# Tuning a minibinder against Protein yippee-like

A loop methionine, the last of three in a row, marked the site where a 68-residue minibinder met its target, Protein yippee-like from Pentapetalae. All structures here were computed, and each effect reflects how a predicted interface was rated rather than a measurement.

Target sequence: MGRLFLVTLEGKIYSCKHCKTHLALCDDIVSKSFHCRHGKAYLFSKVANVTVGVKEDRMMMTGLHTVADIFCVKCGSIVGWTYETAHEKNQKYKEGKSVLERFKLSGPDGSSYWVSHEAQIIRSEQEEV

Starting binder sequence: NGPSIKADYFDVYFSKLKEAKKFSKDFKRLMRDLEEGKVTDEQFLRKLRELIKRSGARKYKFSFEFEQ

Predicted structure:
């Protein structure tokens, strides 16, 4: 293997914000109701032109999942995660599907996403052990 | 006002599935306590930090919003 092969998607697409590699079709959105640290994220039934990282277990608000980060195959930017296992019965619909972080994408019309400021009380923190 | 808490994001990372499963159970109990009014927002956050620290988690990140 010496060459990078990219799939070209036809239709309304989301692309990598950095390198414009096609990542997903708008028609493959399952849900726009996901969230990440940078705002909105979308669940897609399938994505293209990504590599899959190391599996790990994450406790999310919806329960325990085994997931892997996914990266743009061309530029290596992290773009979201893919669900291997959903440990809650009502979350099994996510298995085999991938989340793309909207902040990491250029939209079908070339639009970018920015996190809006809202007047709310927010408690945030993070820590690597 | 009927207070409500929502997570913009919540992720706790584990290397061992057994630890992750135990945390899942304990976190659900803590969430139920919050929803039933048995703990305040500050007590919830304090208990959550303690739970994470004893859980064997490698990393965590969260952001909670409180409705007025």
């Amino acid at each position: 293997m010496g060459r990078l092969f990219l799939v070209t998607l036809e239709g309304k697409i989301y692309s990598c914000k950095h390198c414009k590699t096609h990542l997903a079709l708008c028609d493959d959105i399952v849900s726009k109701s996901f969230h990440c640290r940078h705002g909105k994220a979308y669940l897609f039934s399938k994505v293209a032109n990504v590599t899959v990282g190391v599996k790990e277990d994450r406790m999310m608000m919806t329960g325990l999942h085994t997931v892997a980060d996914i990266f743009c195959v061309k530029c290596g930017s992290i773009v979201g995660w893919t669900y291997e296992t959903a440990h809650e019965k009502n979350q099994k619909y996510k298995e085999g599907k991938s989340v793309l972080e909207r902040f990491k994408l250029s939209g079908p019309d070339g639009s970018s996403y920015w996190v809006s400021h809202e007047a709310q009380i927010i408690r945030s923190e993070q820590e690597e052990v | 006002n009927g207070p409500s808490i929502k997570a913009d994001y919540f992720d706790v990372y584990f290397s061992k599935l057994k630890e992750a499963k135990k945390f899942s159970k304990d976190f659900k109990r803590l969430m139920r306590d919050l929803e039933e009014g048995k703990v305040t927002d500050e007590q919830f956050l304090r208990k959550l930090r303690e739970l994470i620290k004893r859980s064997g988690a490698r990393k965590y990140k969260f952001s909670f919003e409180f409705e007025q």

That methionine, target Met61, touched binder Ala7, Phe10, Phe27, Met31 and Phe64. The binder's first strand paired with the target backbone at Asp57 and Met59, while its second strand followed the target's C-terminal tail. Each variant was made from, and compared with, the best design so far, called the baseline.

## Q68Y

Gln68, at the binder's C-terminus, only grazed target Ile121. With tyrosine there, predicted affinity was essentially unchanged. Tyr68 found no lasting partner, probably leaving its ring nothing to contribute, although binder Leu17 now touched target Asp57. The starting design remained the baseline.

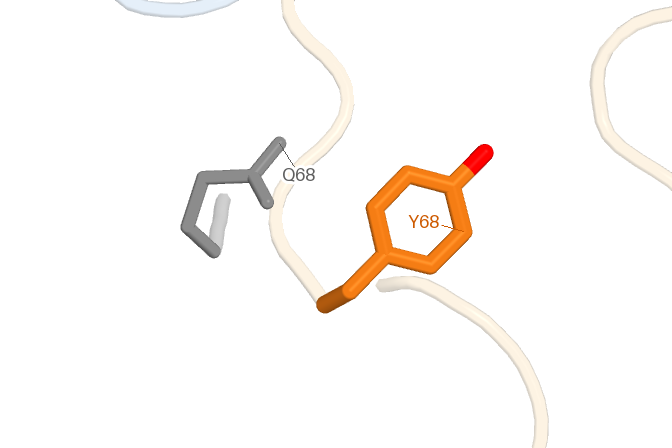
Q68Y, with the old binder laid onto the new pose, the old side chain gray and the new one orange; target residues, blue in close-ups, are too distant to appear. Throughout, dashed lines are the polar contacts of just the one model drawn; some don't hold up in repeat predictions, and the text doesn't count them.

## F14I

Binder Phe14, in the first strand, shared a backbone hydrogen bond with target Asp57. Changing it to isoleucine made predicted binding much weaker. The variant could not be placed reliably and was dropped. A backbone bond needs no particular side chain, so the ring may have helped hold the strand in position.

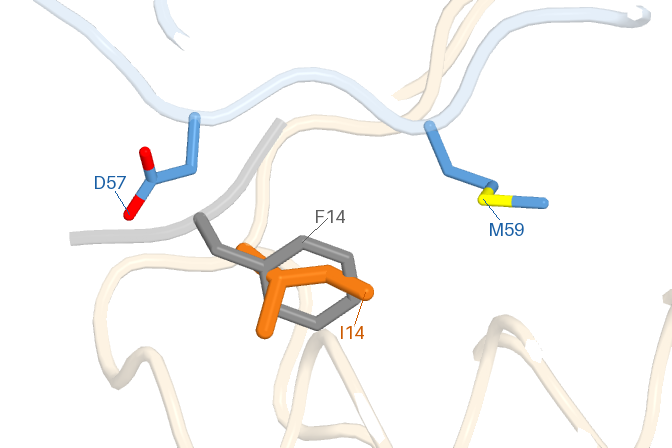
F14I, shown with target Asp57 and Met59.

## R49W

In the binder's second helix, tryptophan replaced Arg49, which lay against target Glu125 and formed a salt bridge with it. Predicted affinity decreased, and arginine stayed. No dependable pose emerged, but a bulky, neutral indole would plausibly suit an acidic neighbour less well.

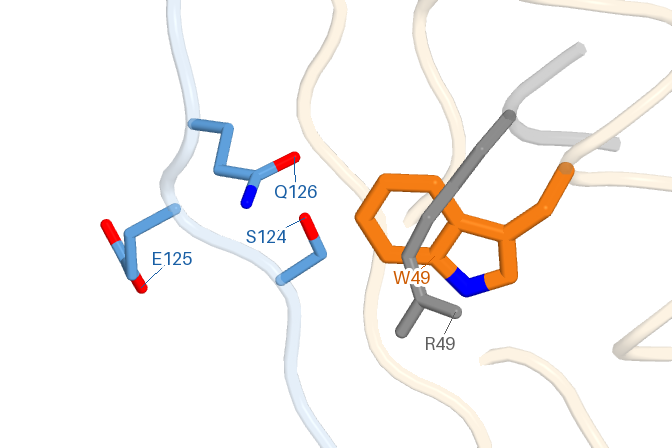
R49W beside target Ser124, Glu125 and Gln126.

## V12W

This mutation put tryptophan in place of binder Val12, whose backbone bonded to target Met59 from the first strand. The variant came out behind in the prediction and was set aside, its placement uncertain. Valine is compact and favors strands, whereas tryptophan may have been too large to preserve the pairing.

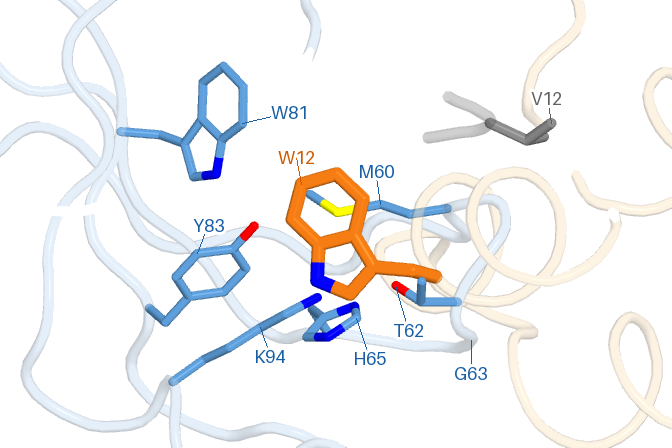
V12W laid onto the earlier design's pose, with target residues including Met60, His65, Trp81 and Tyr83.

## V12L

Leucine was next substituted for the same valine, the backbone partner of target Met59. Predicted affinity was far lower, and Val12 was retained. No trustworthy contacts could be read. Leucine adds just one carbon but moves the branch away from the backbone, suggesting that valine's beta-branched shape mattered as well as its size.

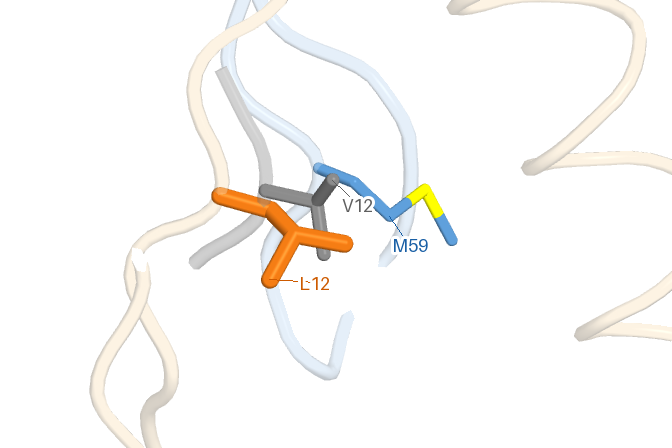
V12L next to target Met59.

## F14Y

Tyrosine added a hydroxyl to binder Phe14, the strand residue paired with target Asp57. Predicted binding weakened, so the baseline held. The pose was too uncertain to show why, though a polar tip could be costly if the ring sat in nonpolar surroundings.

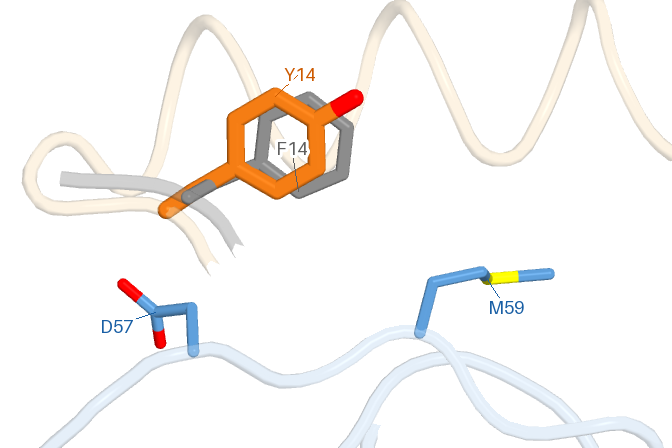
F14Y alongside target Asp57 and Met59.

## F14Q

Binder Phe14, with its main-chain bond to target Asp57, was then changed to glutamine. This variant fell far behind in the prediction and was discarded without a credible pose. Tyrosine had cost less than either isoleucine or glutamine, which pointed to a preference for an aromatic ring here.

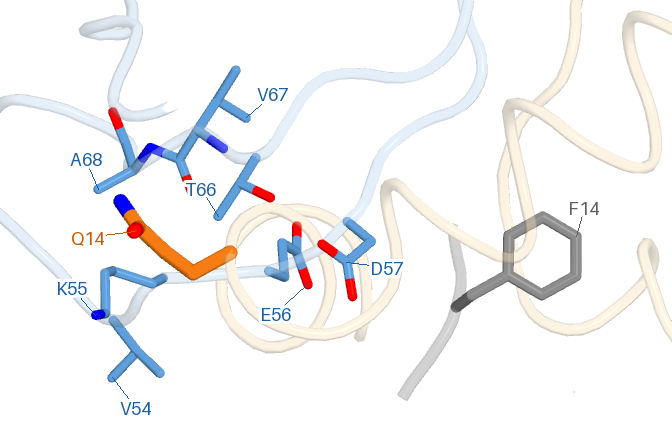
F14Q laid onto the earlier design's pose, among target Val54 to Asp57 and Thr66 to Ala68.

## K61Y

Binder Lys61, on the second strand, rested against Gln126 in the target's tail. When it became tyrosine, predicted affinity increased greatly. Tyr61 lay against a different partner, target Arg37. An aromatic face suits arginine's flat, positive group, whereas lysine would repel it, which may explain the gain.

Elsewhere, binder Asp11 gained a salt bridge and Tyr13 a hydrogen bond, both with target Arg58, and binder Leu17 met target Asp57. Binder Met31 lost contact with target Met61, and binder Lys59 lost its salt bridge to target Glu128. The K61Y variant became the baseline.

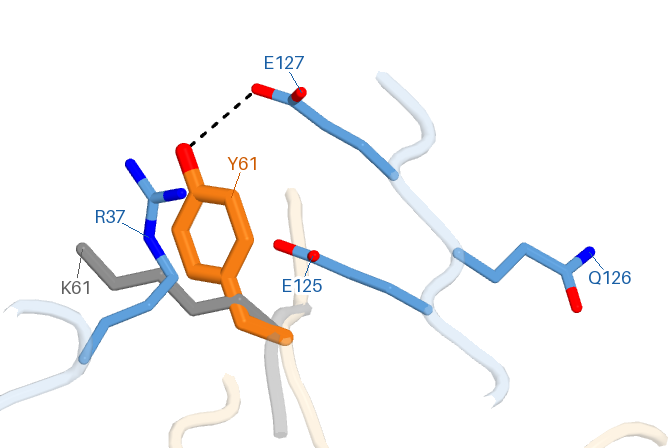
K61Y with target Arg37, Glu125, Gln126 and Glu127.

## R58K

The binder's own Arg58, a second-strand residue salt-bridged to target Glu56, was exchanged for lysine. Predicted affinity was lower, and the mutation was not kept. Lys58 formed the same salt bridge, so the contacts did not explain the difference.

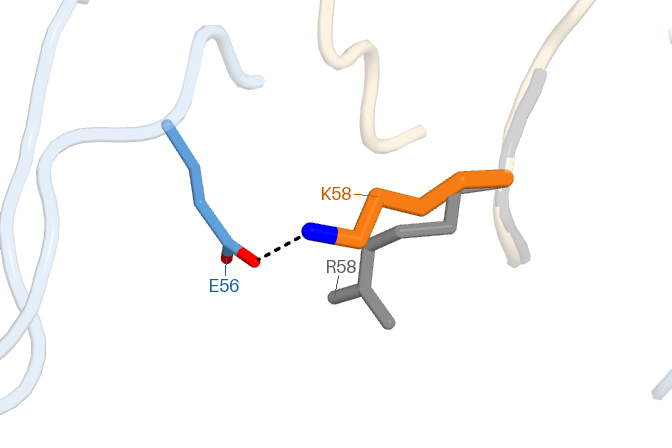
Binder mutation R58K near target Glu56.

## F27L

Leucine replaced Phe27, which reached from the binder's first helix to target Met61. The result was weaker predicted binding. Leu27 touched target Met59 instead, and binder Tyr13 lost its hydrogen bond to target Arg58. Aromatic rings pack well against methionine's sulfur, and the smaller leucine probably left Met61 less covered. Phe27 stayed.

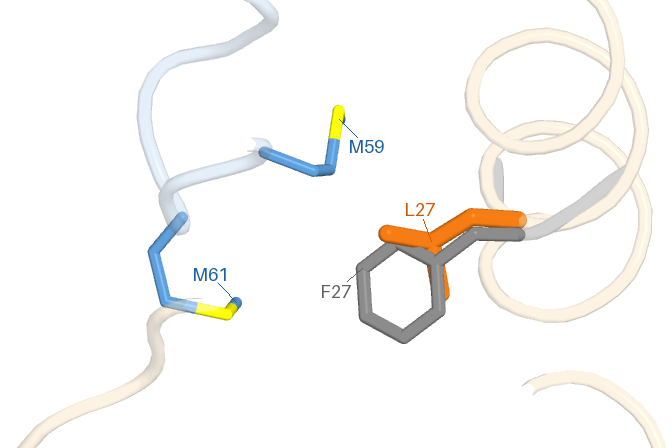
F27L with target Met59 and Met61.

## K28R, Y61M and F62Y

Three binder residues changed together. Lys28 in the first helix had a salt bridge to target Glu88; on the second strand, Tyr61 leaned on target Arg37 and Phe62 brushed target Ser124 and Glu125. Predicted affinity decreased sharply, and none of the mutations was kept.

Arg28 preserved the salt bridge, the binder's new Met61 still reached Arg37, and Tyr62 had no consistent target contact. Losing the ring beside Arg37 was one possible cause, but the three effects could not be separated.

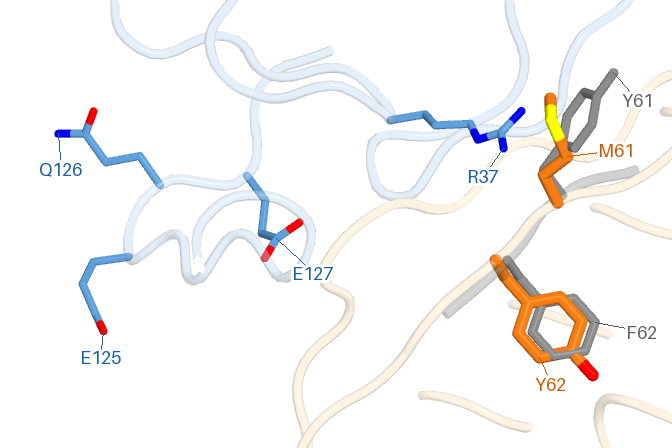
Y61M and F62Y with target Arg37 and Glu125 to Glu127.

## V12W with Tyr61 present

Tryptophan again replaced binder Val12, still backbone-bonded to target Met59, this time in the baseline carrying K61Y. Predicted binding was much weaker, and no reliable complex formed in the model. Valine was kept, as the strand apparently still needed its compact, branched shape.

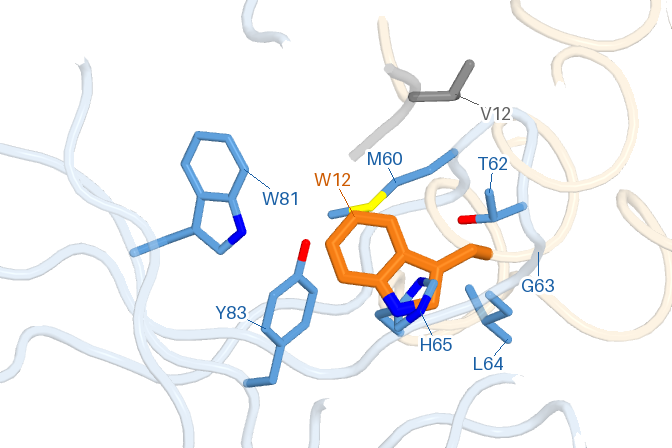
V12W laid onto the earlier design's pose, near target Met60, Thr62 to His65, Trp81 and Tyr83.

## F10Y

Binder Phe10, on the first strand, lay across target Met59, Met60 and Met61. Changing it to tyrosine left the variant far behind in the prediction, and it was rejected. Its contacts were uncertain, but a hydroxyl pushed among methionines would likely add crowding and find no good hydrogen-bond partner.

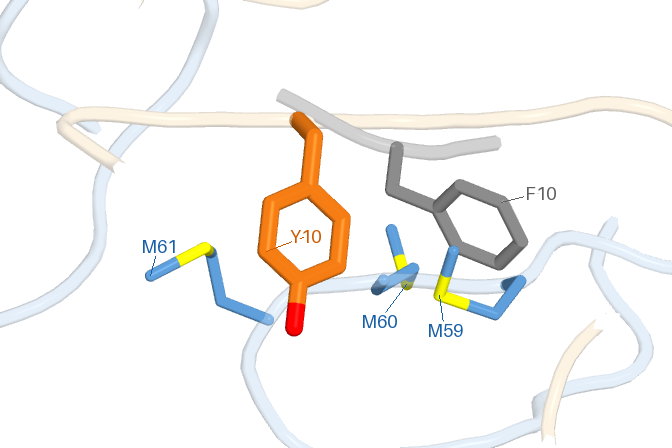
F10Y beside target Met59, Met60 and Met61.

## F14K, F23Y and E67T

This variant altered binder Phe14, paired with target Asp57; first-helix Phe23, in contact with target Met59; and loop residue Glu67, which had no regular partner. Predicted affinity was much lower, leaving the baseline in place. The binder had no well-defined pose. Earlier results made the loss of Phe14 a reasonable suspect, though either other mutation could have contributed.

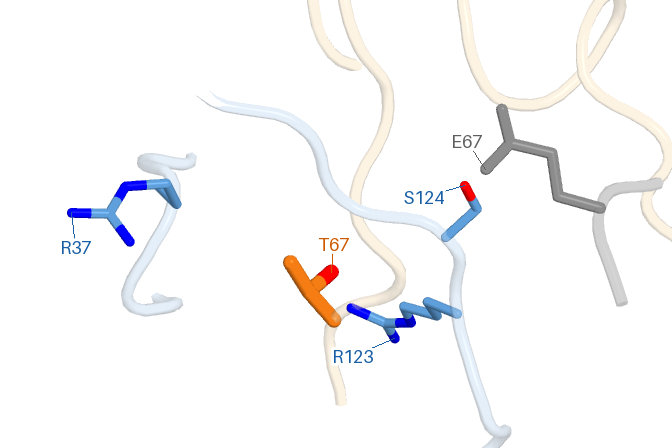
E67T, with the variant laid onto the earlier design's pose, near target Arg37, Arg123 and Ser124.

## F10L

Leucine took the place of binder Phe10 against target Met59, Met60 and Met61. Predicted binding was stronger, and F10L joined K61Y in the baseline.

Leu10 touched the same methionines. Binder Asp8 took over from Ala7 in contacting target Met61, and binder Tyr9 gained a hydrogen bond to the backbone of target Arg37. A smaller side chain that was still nonpolar may have let the strand settle more favorably, a reading consistent with the result for the larger, more polar tyrosine.

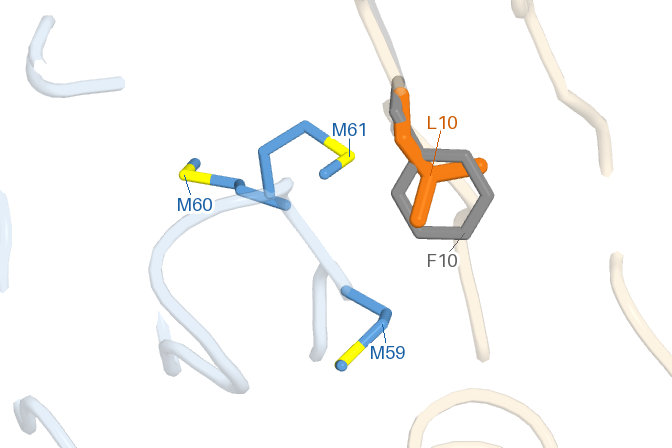
F10L against target Met59, Met60 and Met61.

## D8N, Y9M and F23L

Before these mutations, binder Asp8 touched target Met61, and binder Phe23 touched target Met59. Binder Tyr9 lay on target Cys36 and Arg37, hydrogen-bonding to the latter's backbone. The combination lowered predicted affinity and was not carried forward.

Asn8 and Leu23 kept their partners, and binder Phe27 added contact with target Met59. Met9, however, sat against target His35 and Cys36, without the packing or hydrogen bond to Arg37. That loss may have mattered, but Y9M was never tested alone.

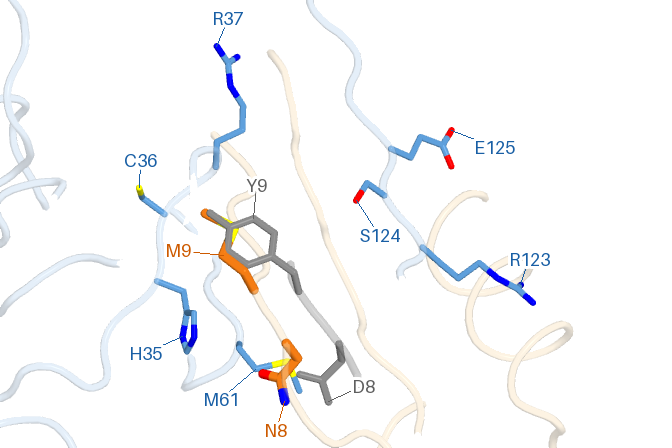
Y9M and D8N with target residues including His35, Cys36, Arg37 and Met61.

## F23S

Serine replaced binder Phe23, the first-helix ring resting on target Met59. A large decrease in predicted affinity followed, so Phe23 remained. There was no convincing pose to inspect, but a small polar residue probably removed hydrophobic packing that supported the interface, the binder's fold or both.

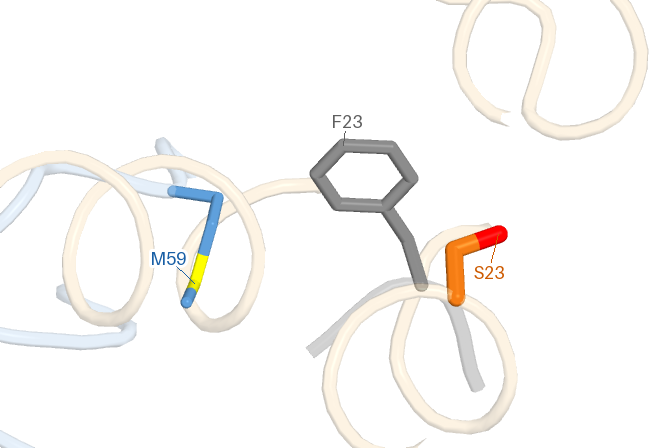
F23S laid onto the earlier design's pose, with target Met59.

## D8E, Y13R and R58T

In the baseline, binder Asp8 contacted target Met61, binder Tyr13 packed and hydrogen-bonded with target Arg58, and binder Arg58 formed a salt bridge with target Glu56. With all three mutated, the variant came out ahead in the prediction and became the baseline.

Glu8 still touched Met61, while Thr58 made no persistent target contact. Arg13 took over the salt bridge to Glu56 and lay against both that residue and target Arg58, despite the latter's like charge. Binder Asp11 lost its salt bridge to target Arg58. Reaching Glu56 from the paired strand may have been favorable, but the gain belonged to the set as a whole.

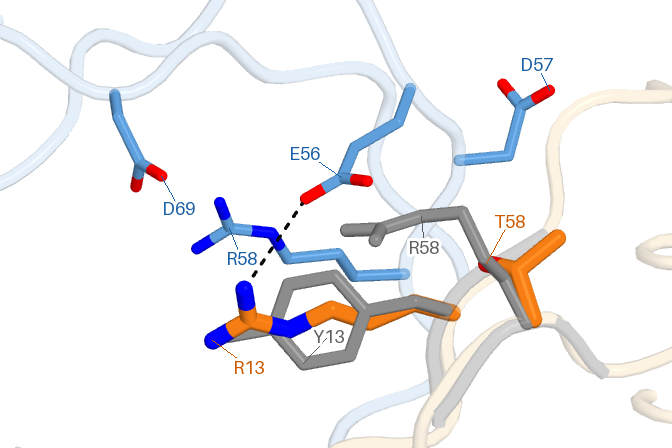
Y13R and R58T with target Glu56, Asp57, Arg58 and Asp69.

## L10F

Binder Leu10, lying across target Met59, Met60 and Met61, was changed back to phenylalanine. Predicted affinity decreased, and leucine was retained.

Phe10 met the same methionines, but binder Tyr9 lost its hydrogen bond to target Arg37, and binder Ala7 replaced Glu8 against target Met61. Binder Ala20 left target Asp57, while binder Tyr9 and Phe27 picked up target His35 and Met59, respectively. The changes seen with F10L were thus reversed, supporting the idea that leucine seated the strand better.

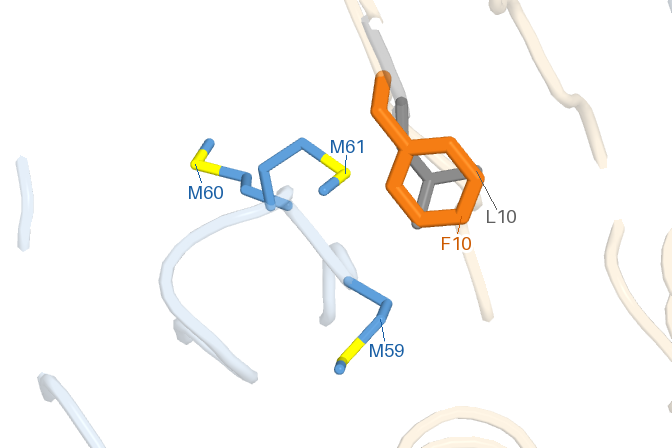
L10F with target Met59, Met60 and Met61.

## The resulting design

The best design overall carried D8E, F10L, Y13R, R58T and K61Y. Its predicted affinity was far higher than that of the start, and its interface was modelled with confidence.

Final binder sequence: NGPSIKAEYLDVRFSKLKEAKKFSKDFKRLMRDLEEGKVTDEQFLRKLRELIKRSGATKYYFSFEFEQ

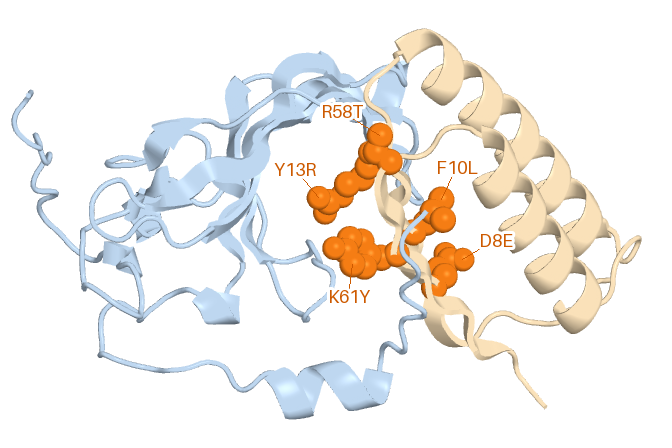
The whole final complex, with the target pale blue, the binder pale orange and side chains that differ from the start as orange spheres.

## What this target wants from a binder

The predictions favored a binder strand paired with target Asp57 and Met59, carrying beta-branched Val12 and aromatic Phe14. Both disfavored every replacement tried, even though their target contacts ran through the backbone. Around the target's methionines, nonpolar side chains were preferred: leucine at binder position 10 and phenylalanine at 23 and 27, with Phe64 also touching target Met61.

Target Arg37 was best accompanied by binder Tyr9 and Tyr61, with the clearer evidence for Tyr61. Binder Arg13 and Lys28 supplied positive charges for target Glu56 and Glu88, though neither was tested alone. Most initial contacts with the target's tail were absent from the final interface.

The predictions argued against tyrosine at binder position 10, leucine or tryptophan at 12, and removing the ring at 14, 23 or 27. Tryptophan at 49 and lysine at 58 were also disfavored, the latter showing that even a mutation that preserves a salt bridge can weaken predicted binding.